Side-chain swaps in a nanobody directed at a YozE SAM-like domain

Target, a YozE SAM-like domain-containing protein (possibly one domain of it): MTFYEYMKKFKTDDNRLSDIFEEIEADKNFPVLSSDIGHIRKYINYVSTRSERVCQGYYFGIPKEFILKALYSYDRLRDLI

Starting binder, a 120-residue nanobody: EVQLAESGGGLVEPGGSLRLSCAASGRAVSSMFVGWGRQAPGKQRELVATILKKGGTFYVDSVKGRFTISRDNAKNTVYLQMNSLKPEDTAVYYCNAYWIGSGGNRYTSWGQGTQVTVSS

Modelled complex:
Amino acid sequence: MTFYEYMKKFKTDDNRLSDIFEEIEADKNFPVLSSDIGHIRKYINYVSTRSERVCQGYYFGIPKEFILKALYSYDRLRDLI
Amino acid sequence: EVQLAESGGGLVEPGGSLRLSCAASGRAVSSMFVGWGRQAPGKQRELVATILKKGGTFYVDSVKGRFTISRDNAKNTVYLQMNSLKPEDTAVYYCNAYWIGSGGNRYTSWGQGTQVTVSS
Repeated sequence: MTFYEYMKKFKTDDNRLSDIFEEIEADKNFPVLSSDIGHIRKYINYVSTRSERVCQGYYFGIPKEFILKALYSYDRLRDLI
Repeated sequence: EVQLAESGGGLVEPGGSLRLSCAASGRAVSSMFVGWGRQAPGKQRELVATILKKGGTFYVDSVKGRFTISRDNAKNTVYLQMNSLKPEDTAVYYCNAYWIGSGGNRYTSWGQGTQVTVSS
């Protein structure tokens, strides 16, 4: 299960996670096929330094901390299977 | 077309409080990520508080516990309550809105800004 597929499960949750997924879904460059935590983290950090919202530390409209916490939750979940 | 009108800035002594308002038009505040940025002379603009579409809030460390972002959907307005103000909070404060439009395009709108001056 990729990180994208994990986050897609929250699409209708009406909370922070669904807000995060909406941003991921709209990101045409998001690594949708990746399960590589390091790759995804580097991608998120890269986008967070280039935000047009004039806000370093944001993955588009999302504070970087929020999406990174979701990434680490995904990492822990797949260790527990 | 989204337009943002800020109000509530002014001169205040250290330790004082101000409440900024951002009246939005053209789109519901509940359908946008709304935040407050500030820019001090000679510095880059920084977002200090953000409220997500589903109500989650985020603050930078320098304002946590002192500033509170909130919204009133019926008035289509977002507020920034600023307490325990310090000289370091002196800046022009801008309301910011961000949303994903049709076709997946990303849009941003900024207000004209309101001056906050904290003077000893």

The target site has an acidic helical face bearing Asp19, Glu22 and Glu23, with Asp14 and Asn15 in a loop nearby. A second loop region, from Arg53 to Pro63, includes Tyr58, Phe60, Gly61 and Ile62 and leads to helical Glu65 and Phe66. The nanobody meets this surface with all three CDR loops and part of its framework. Residues are numbered sequentially along each chain, not by an antibody scheme.

All structures and binding outcomes here come from computational prediction, not from measurement. Each step makes swaps in the binder and is compared with the parent sequence, meaning the best design up to that point.

Step 1. Swapping Asn96 to Lys and Tyr98 to Arg is predicted to be very harmful. In the parent sequence, Tyr98 of CDR3 lies against target Glu23 and Gly61 and hydrogen bonds to Glu23, while Asn96 makes no lasting contact. The variant cannot be placed reliably on the target. Losing the ring may be responsible, but the added charges could also matter. Both swaps are dropped.

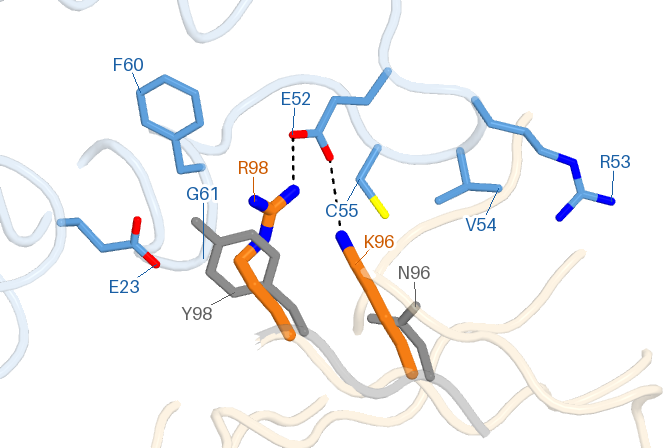
Tyr98 to Arg and Asn96 to Lys near target Glu23, Arg53, Phe60 and Gly61, with old side chains gray, new ones orange and target residues blue. Throughout, dashed lines are the polar contacts of just the one model drawn; the text counts only contacts that most of the models share.

Step 2. Thr57 to Tyr with Phe58 to Tyr is predicted to be harmless, though no improvement. Binder position 57 only grazes target Arg16 and Phe66 either way. The new ring at 58 keeps the old contacts with target Pro63, Glu65 and Phe66 and also reaches the target's Tyr58. This patch seems to accept either aromatic residue. The parent sequence stays.

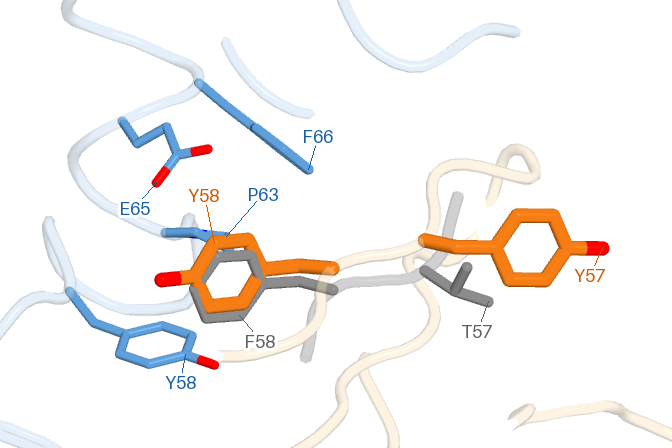
Phe58 to Tyr and Thr57 to Tyr beside target Tyr58, Pro63, Glu65 and Phe66.

Step 3. With Phe33 to Tyr and Ile100 to Asn, the modelled interaction gets stronger. Tyr33 in CDR1 still rests against target Asp19, Glu23, Gly61 and Ile62, and adds hydrogen bonds to Glu23 and the Asp19 backbone. Asn100 replaces isoleucine's contact with Glu22 and Glu23 by a hydrogen bond to Glu23, while binder Tyr98 lets go of that glutamate. Polar donors plausibly suit this acidic face, though neither swap is tested alone. Both enter the parent sequence.

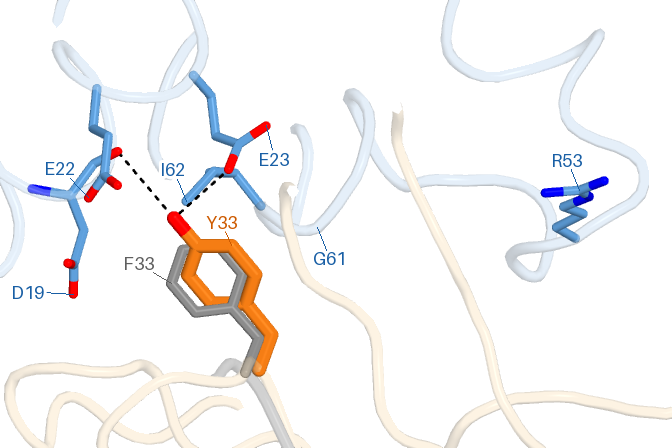
Phe33 to Tyr among target Asp19, Glu23, Gly61 and Ile62.

Step 4. Lys54 to Ser with Gly103 to Ser is predicted to be harmful. Serine at 54 hydrogen bonds to target Asp19 and still touches Asn15, but gives up lysine's salt bridge to Asp14. Position 103 has little contact before or after. Binder Tyr33 also loses its bond to Glu23, which Tyr98 regains, so the cost may lie partly in this rearrangement. Neither swap is kept.

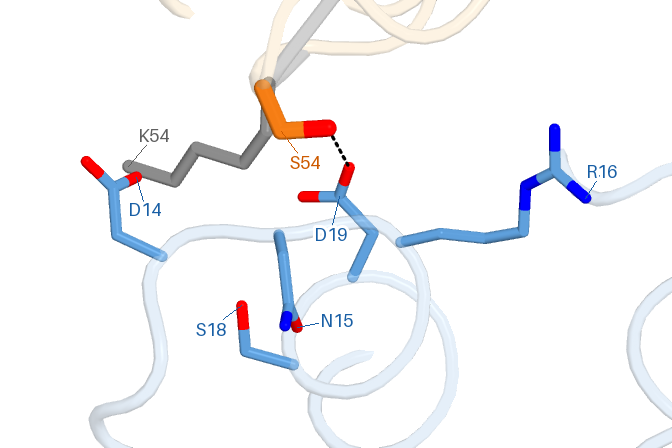
Lys54 to Ser near target Asp14, Asn15 and Asp19.

Step 5. Ser31 to Asp and Thr108 to Asp leave the modelled interaction about the same. Position 31 stays clear of the target. Asp108 only brushes target Arg53, as threonine does, so their opposite charges form no salt bridge here. The parent sequence is retained.

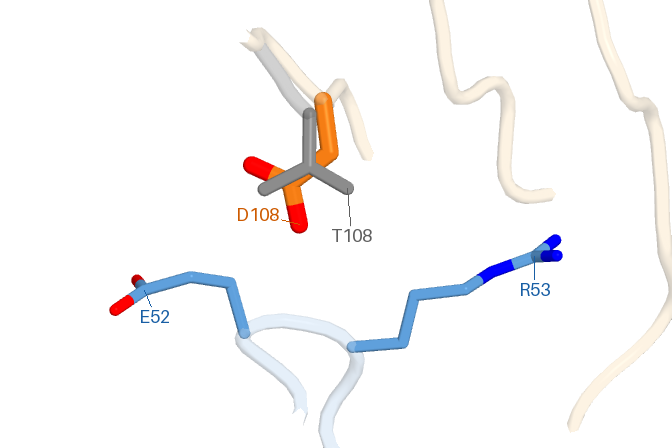
Thr108 to Asp near target Glu52 and Arg53.

Step 6. Trp99 to Leu together with Thr108 to Asp is predicted to be helpful. Asp108 now sits against target Arg53 and forms a salt bridge with it, although binder Asn100 loses its bond to Glu23 and Tyr33 eases off Asp19. Neither residue at 99 has a lasting target contact. Since Asp108 brings no gain alongside Asp31 in step 5, the smaller Leu99 may let CDR3 settle so that the charges can pair. Both swaps are carried forward.

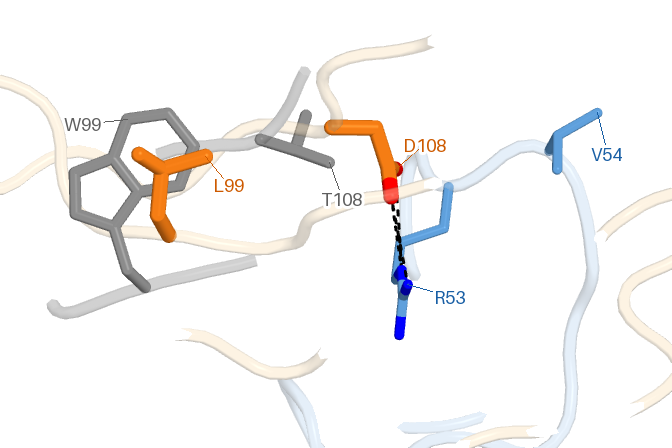
Thr108 to Asp and Trp99 to Leu near target Arg53 and Val54.

Step 7. The pairing of Ala28 to Thr and Lys54 to Ser is predicted to be harmless. Position 28 remains away from the target. Ser54 gives up the salt bridge to target Asp14 but hydrogen bonds to Asp19 and to the backbone of Asn15 and Arg16, which may compensate. Binder Lys53 loses its backbone bond to Asp19. With no net gain, the parent sequence stands.

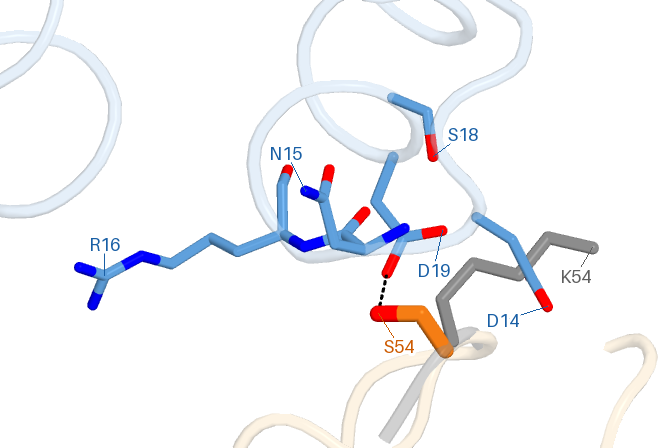
Lys54 to Ser beside target Asp14, Asn15, Arg16 and Asp19.

Step 8. After Tyr33 to Ile and Asp108 to Ile, the modelled interaction gets much weaker. Ile33 touches target Glu23 but cannot hydrogen bond to it, and no longer reaches Gly61 or Ile62. Ile108 exchanges the salt bridge with target Arg53 for contact with Glu52 and Cys55. The binder shifts, pulling its Thr50 off target Tyr58. Nonpolar bulk appears a poor substitute for these polar groups, and the variant is discarded.

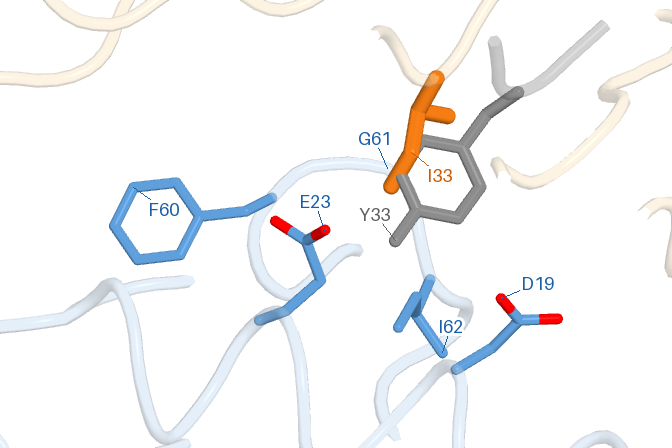
Tyr33 to Ile near target Glu23, Gly61 and Ile62.

Step 9. Tyr33 to Arg with Tyr98 to Gln is predicted to be very harmful. Arg33 forms a salt bridge with target Glu23 but leaves Gly61 and Ile62. Tyr98 in the parent sequence lies against target Arg53, Phe60 and Gly61, whereas Gln98 holds only Phe60, with a hydrogen bond to its backbone. The binder moves, suggesting that the new polar links cannot replace the rings' broad surfaces. Both swaps are dropped.

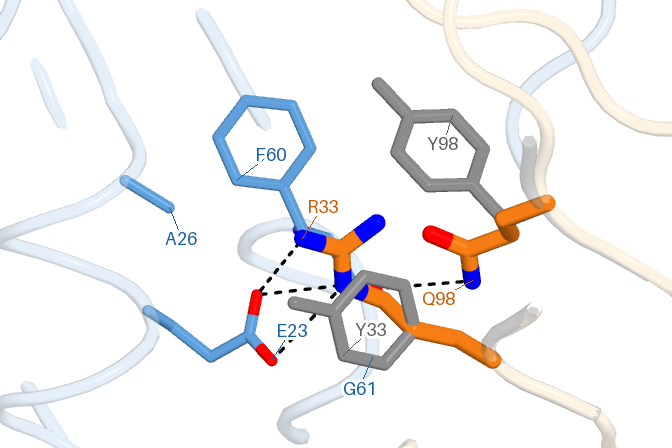
Tyr33 to Arg and Tyr98 to Gln near target Glu23, Phe60 and Gly61, with the old binder laid onto the new pose.

Step 10. Lys54 to Ser and Gly103 to Ser, now on the current parent sequence, leave the modelled interaction essentially unchanged. Ser54 again trades the salt bridge with target Asp14 for hydrogen bonds to Asp19 and the Asn15 and Arg16 backbone, and position 103 makes no lasting contact. Those bonds to Asn15 and Arg16 are absent in step 4, which may explain why the same swaps fare differently there. Nothing is carried forward.

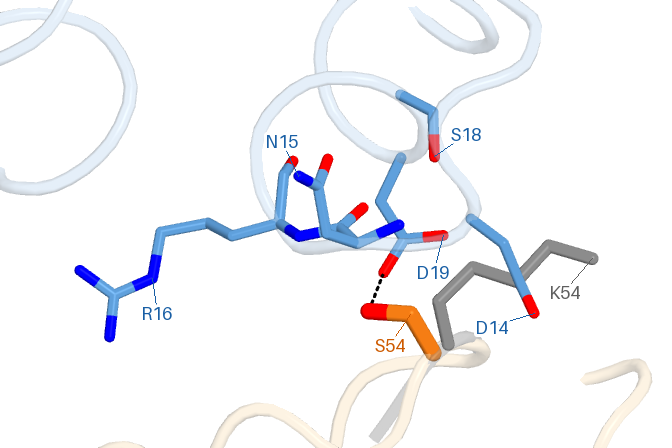
Lys54 to Ser with target Asp14, Asn15, Arg16 and Asp19.

Step 11. Changing Tyr33 to Asn and Lys54 to Arg makes the modelled interaction far weaker. Asn33 hydrogen bonds to target Glu23 and the Phe60 backbone but lacks the ring's packing. Arg54 leaves target Asp14, Asn15 and Asp19 for a salt bridge with Glu22. The binder shifts and its Leu52 parts from target Phe66. Preserving a donor and a charge seems insufficient when their shapes change. The parent sequence stays.

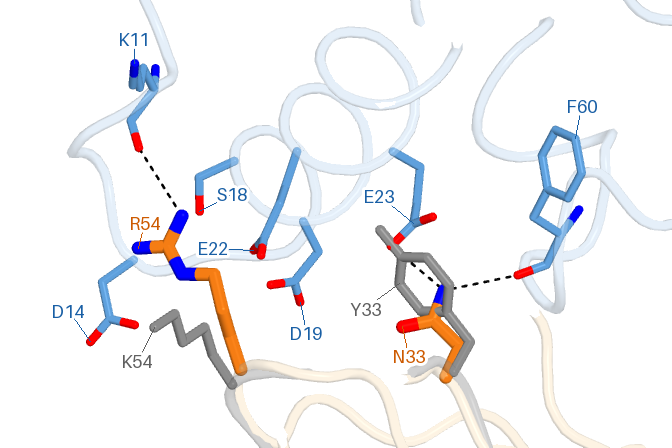
Lys54 to Arg and Tyr33 to Asn near target Asp14, Asp19, Glu22, Glu23 and Phe60, with the old binder laid onto the new pose.

Step 12. Lys53 to Arg with Arg106 to Thr is predicted to be strongly harmful. The binder's new Arg53 keeps the salt bridge to target Glu22 and adds one to Asp19, though the backbone bond to Asp19 goes. Thr106 loses arginine's salt bridge to Glu23 and has no lasting contact. That lost charge pair is a plausible cause, but it is not isolated. Neither swap is kept.

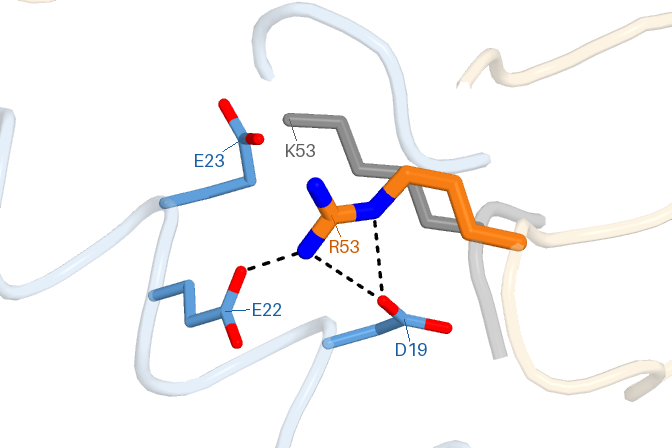
Lys53 to Arg facing target Asp19, Glu22 and Glu23.

Step 13. The modelled interaction gets much weaker with Tyr98 to Arg and Asp108 to Thr. Arg98 touches target Val54 and Gly61 and bonds to the Gly61 backbone, but leaves Arg53 and Phe60. Thr108 forms no salt bridge, and binder Asn96 also loses its hydrogen bond to target Arg53. Removing an acid and adding a base near that arginine probably disfavors its engagement. The variant is discarded.

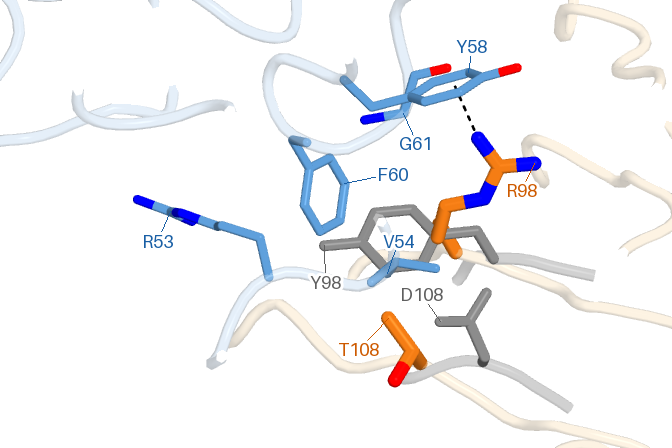
Tyr98 to Arg and Asp108 to Thr near target Arg53, Val54, Phe60 and Gly61.

Step 14. Phe58 to Val plus Tyr98 to Leu is predicted to be very harmful. The parent sequence sets one ring against target Pro63, Glu65 and Phe66, and the other against Arg53, Phe60 and Gly61. Without them, no dependable binding arrangement emerges. Both replacements are hydrophobic, so ring size and shape probably matter at one or both positions. The parent sequence is retained.

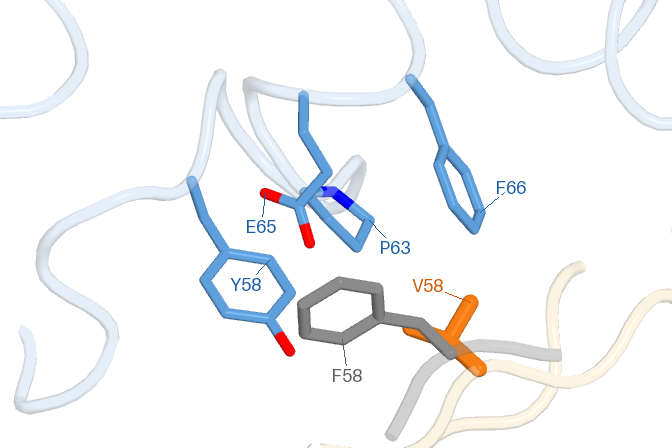
Phe58 to Val near target Tyr58, Pro63, Glu65 and Phe66.

Step 15. Lys53 to Arg and Tyr98 to Ala leave the modelled interaction far weaker. The variant finds no reliable position, so its contacts cannot be read. Arginine preserves the charge that pairs with target Glu22, while alanine removes the ring lying against Phe60 and Gly61. The missing ring is the likelier cause, though the swaps are not separated. Both are dropped.

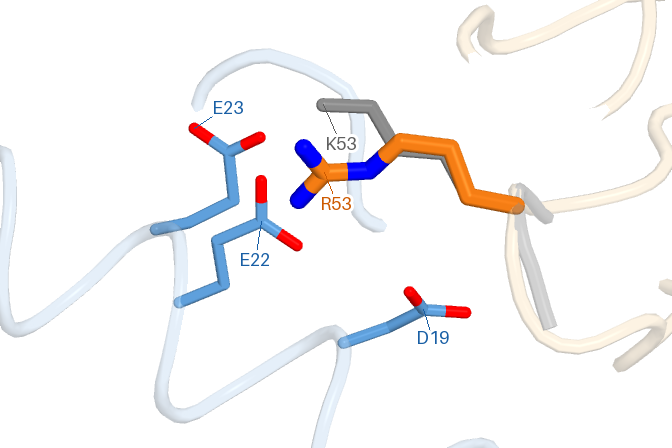
Lys53 to Arg near target Asp19, Glu22 and Glu23, with the variant laid onto the earlier design's pose.

Step 16. Tyr33 to Ser with Asp108 to Asn is predicted to be highly harmful. The short Ser33 touches target Gly61 and bonds to its backbone, but reaches neither Glu23 nor Ile62. Neutral Asn108 only skims target Arg53, and binder Asn96 and Tyr98 also release that residue. This suggests that the acid helps organize the surrounding contacts. The parent sequence stands.

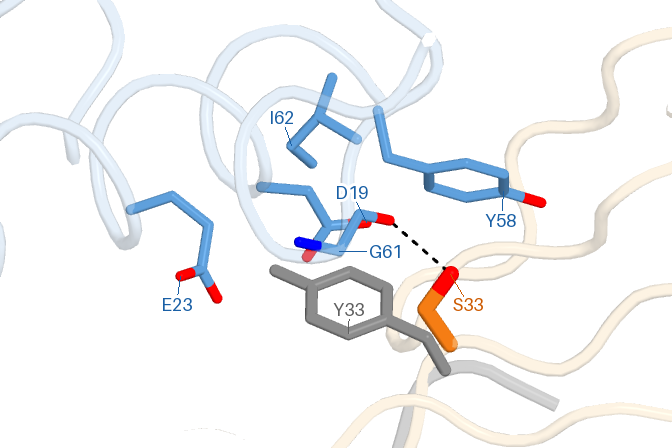
Tyr33 to Ser near target Glu23, Gly61 and Ile62.

Step 17. When Lys53 goes to Leu and Arg106 to Gly, the modelled interaction gets much weaker. Leu53 keeps the backbone hydrogen bond to target Asp19, but the salt bridges from these positions to Glu22 and Glu23 disappear. Binder Asn100 regains its bond to Glu23, apparently a poor substitute for positive charge against this acidic helix. Neither swap is kept.

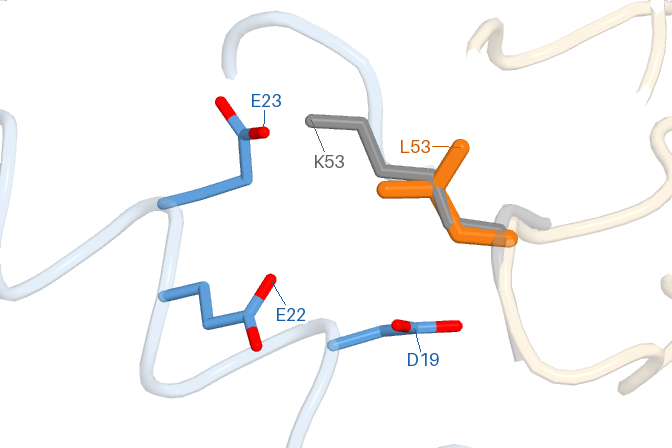
Lys53 to Leu facing target Asp19, Glu22 and Glu23.

Step 18. Lys54 to Arg with Tyr98 to Asp is predicted to be very harmful. The binder adopts a different pose, in which Arg54 pairs with target Glu22 and Glu23 in place of Asp14. Asp98 leaves target Arg53, Phe60 and Gly61 and merely grazes Tyr58. The new salt bridges do not appear to offset the loss of the ring and the original fit. The variant is discarded.

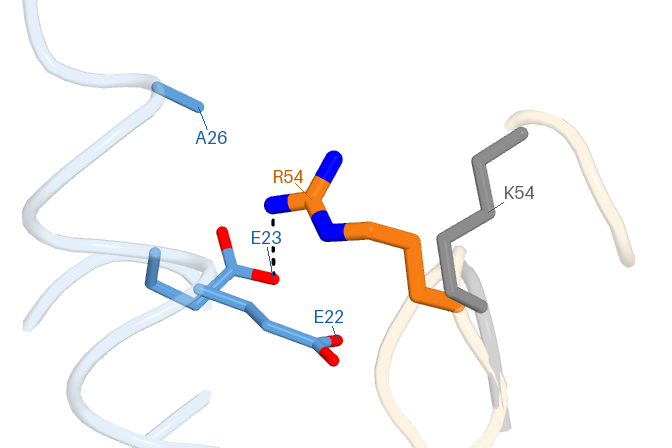
Lys54 to Arg near target Glu22, Glu23 and Ala26, with the old binder laid onto the new pose.

Step 19. Tyr33 to Val and Leu52 to Thr make the modelled interaction far weaker. Val33 touches target Glu23 and Gly61 but loses the hydrogen bond and the contact with Ile62. Thr52 bonds to target Asp19, giving up leucine's contacts with Arg16, Ile62 and Phe66. The binder shifts, plausibly because the smaller side chains leave the hydrophobic patch poorly covered. Both swaps are dropped.

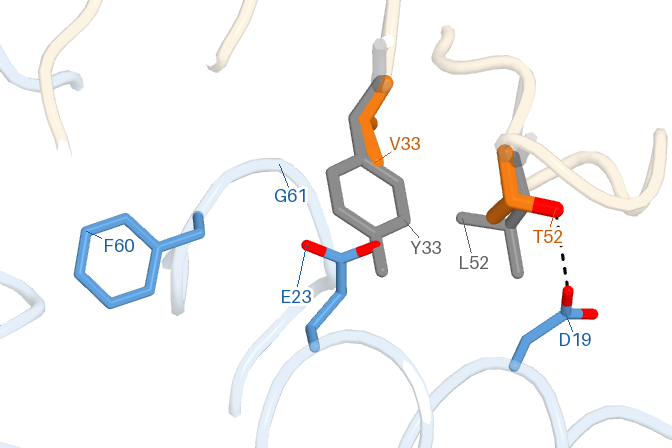
Tyr33 to Val and Leu52 to Thr near target Asp19, Glu23, Phe60 and Gly61, with the old binder laid onto the new pose.

The best design overall is the one from step 6, carrying Phe33 to Tyr, Trp99 to Leu, Ile100 to Asn and Thr108 to Asp. Its modelled interaction is stronger than that of the starting binder, and its interface is predicted with moderate confidence.

Final sequence: EVQLAESGGGLVEPGGSLRLSCAASGRAVSSMYVGWGRQAPGKQRELVATILKKGGTFYVDSVKGRFTISRDNAKNTVYLQMNSLKPEDTAVYYCNAYLNGSGGNRYDSWGQGTQVTVSS

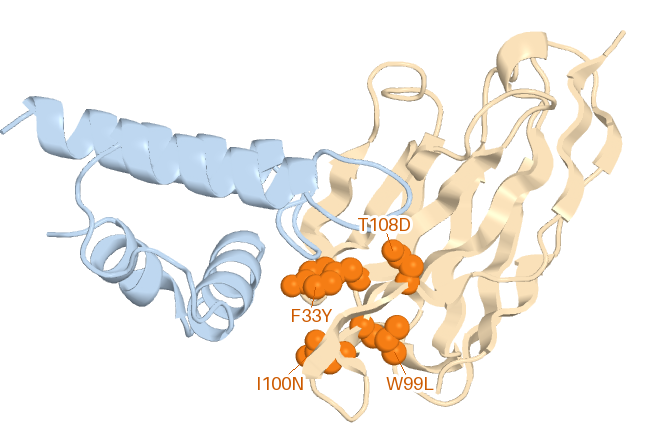
The whole final complex, with the target pale blue, the binder pale orange and side chains that differ from the start as orange spheres.

The predictions favor a binder with aromatic rings at the center of the site and matched charges around them, although paired swaps make each position's share an inference. Binder position 33 suits tyrosine, which spans target Gly61 and Ile62 while hydrogen bonding to Glu23, and Tyr98 covers target Arg53, Phe60 and Gly61. Position 58 accepts phenylalanine or tyrosine against target Pro63 and Phe66. Binder Leu52 covers target Ile62 and Phe66, while Leu47 and Thr50 meet target Tyr58.

Among the charges, the predictions favor binder Lys53 and Arg106 opposite target Glu22 and Glu23, and Asp108, accompanied by Leu99, opposite target Arg53. Binder position 54 takes lysine or, in the final background, serine, whereas both arginine variants fare badly. The changes to avoid are non-aromatic residues at 33 or 98, smaller side chains at 52 or 58, and loss of the charges at 53, 106 or 108. A new salt bridge is not predicted to rescue a design that gives up a central ring.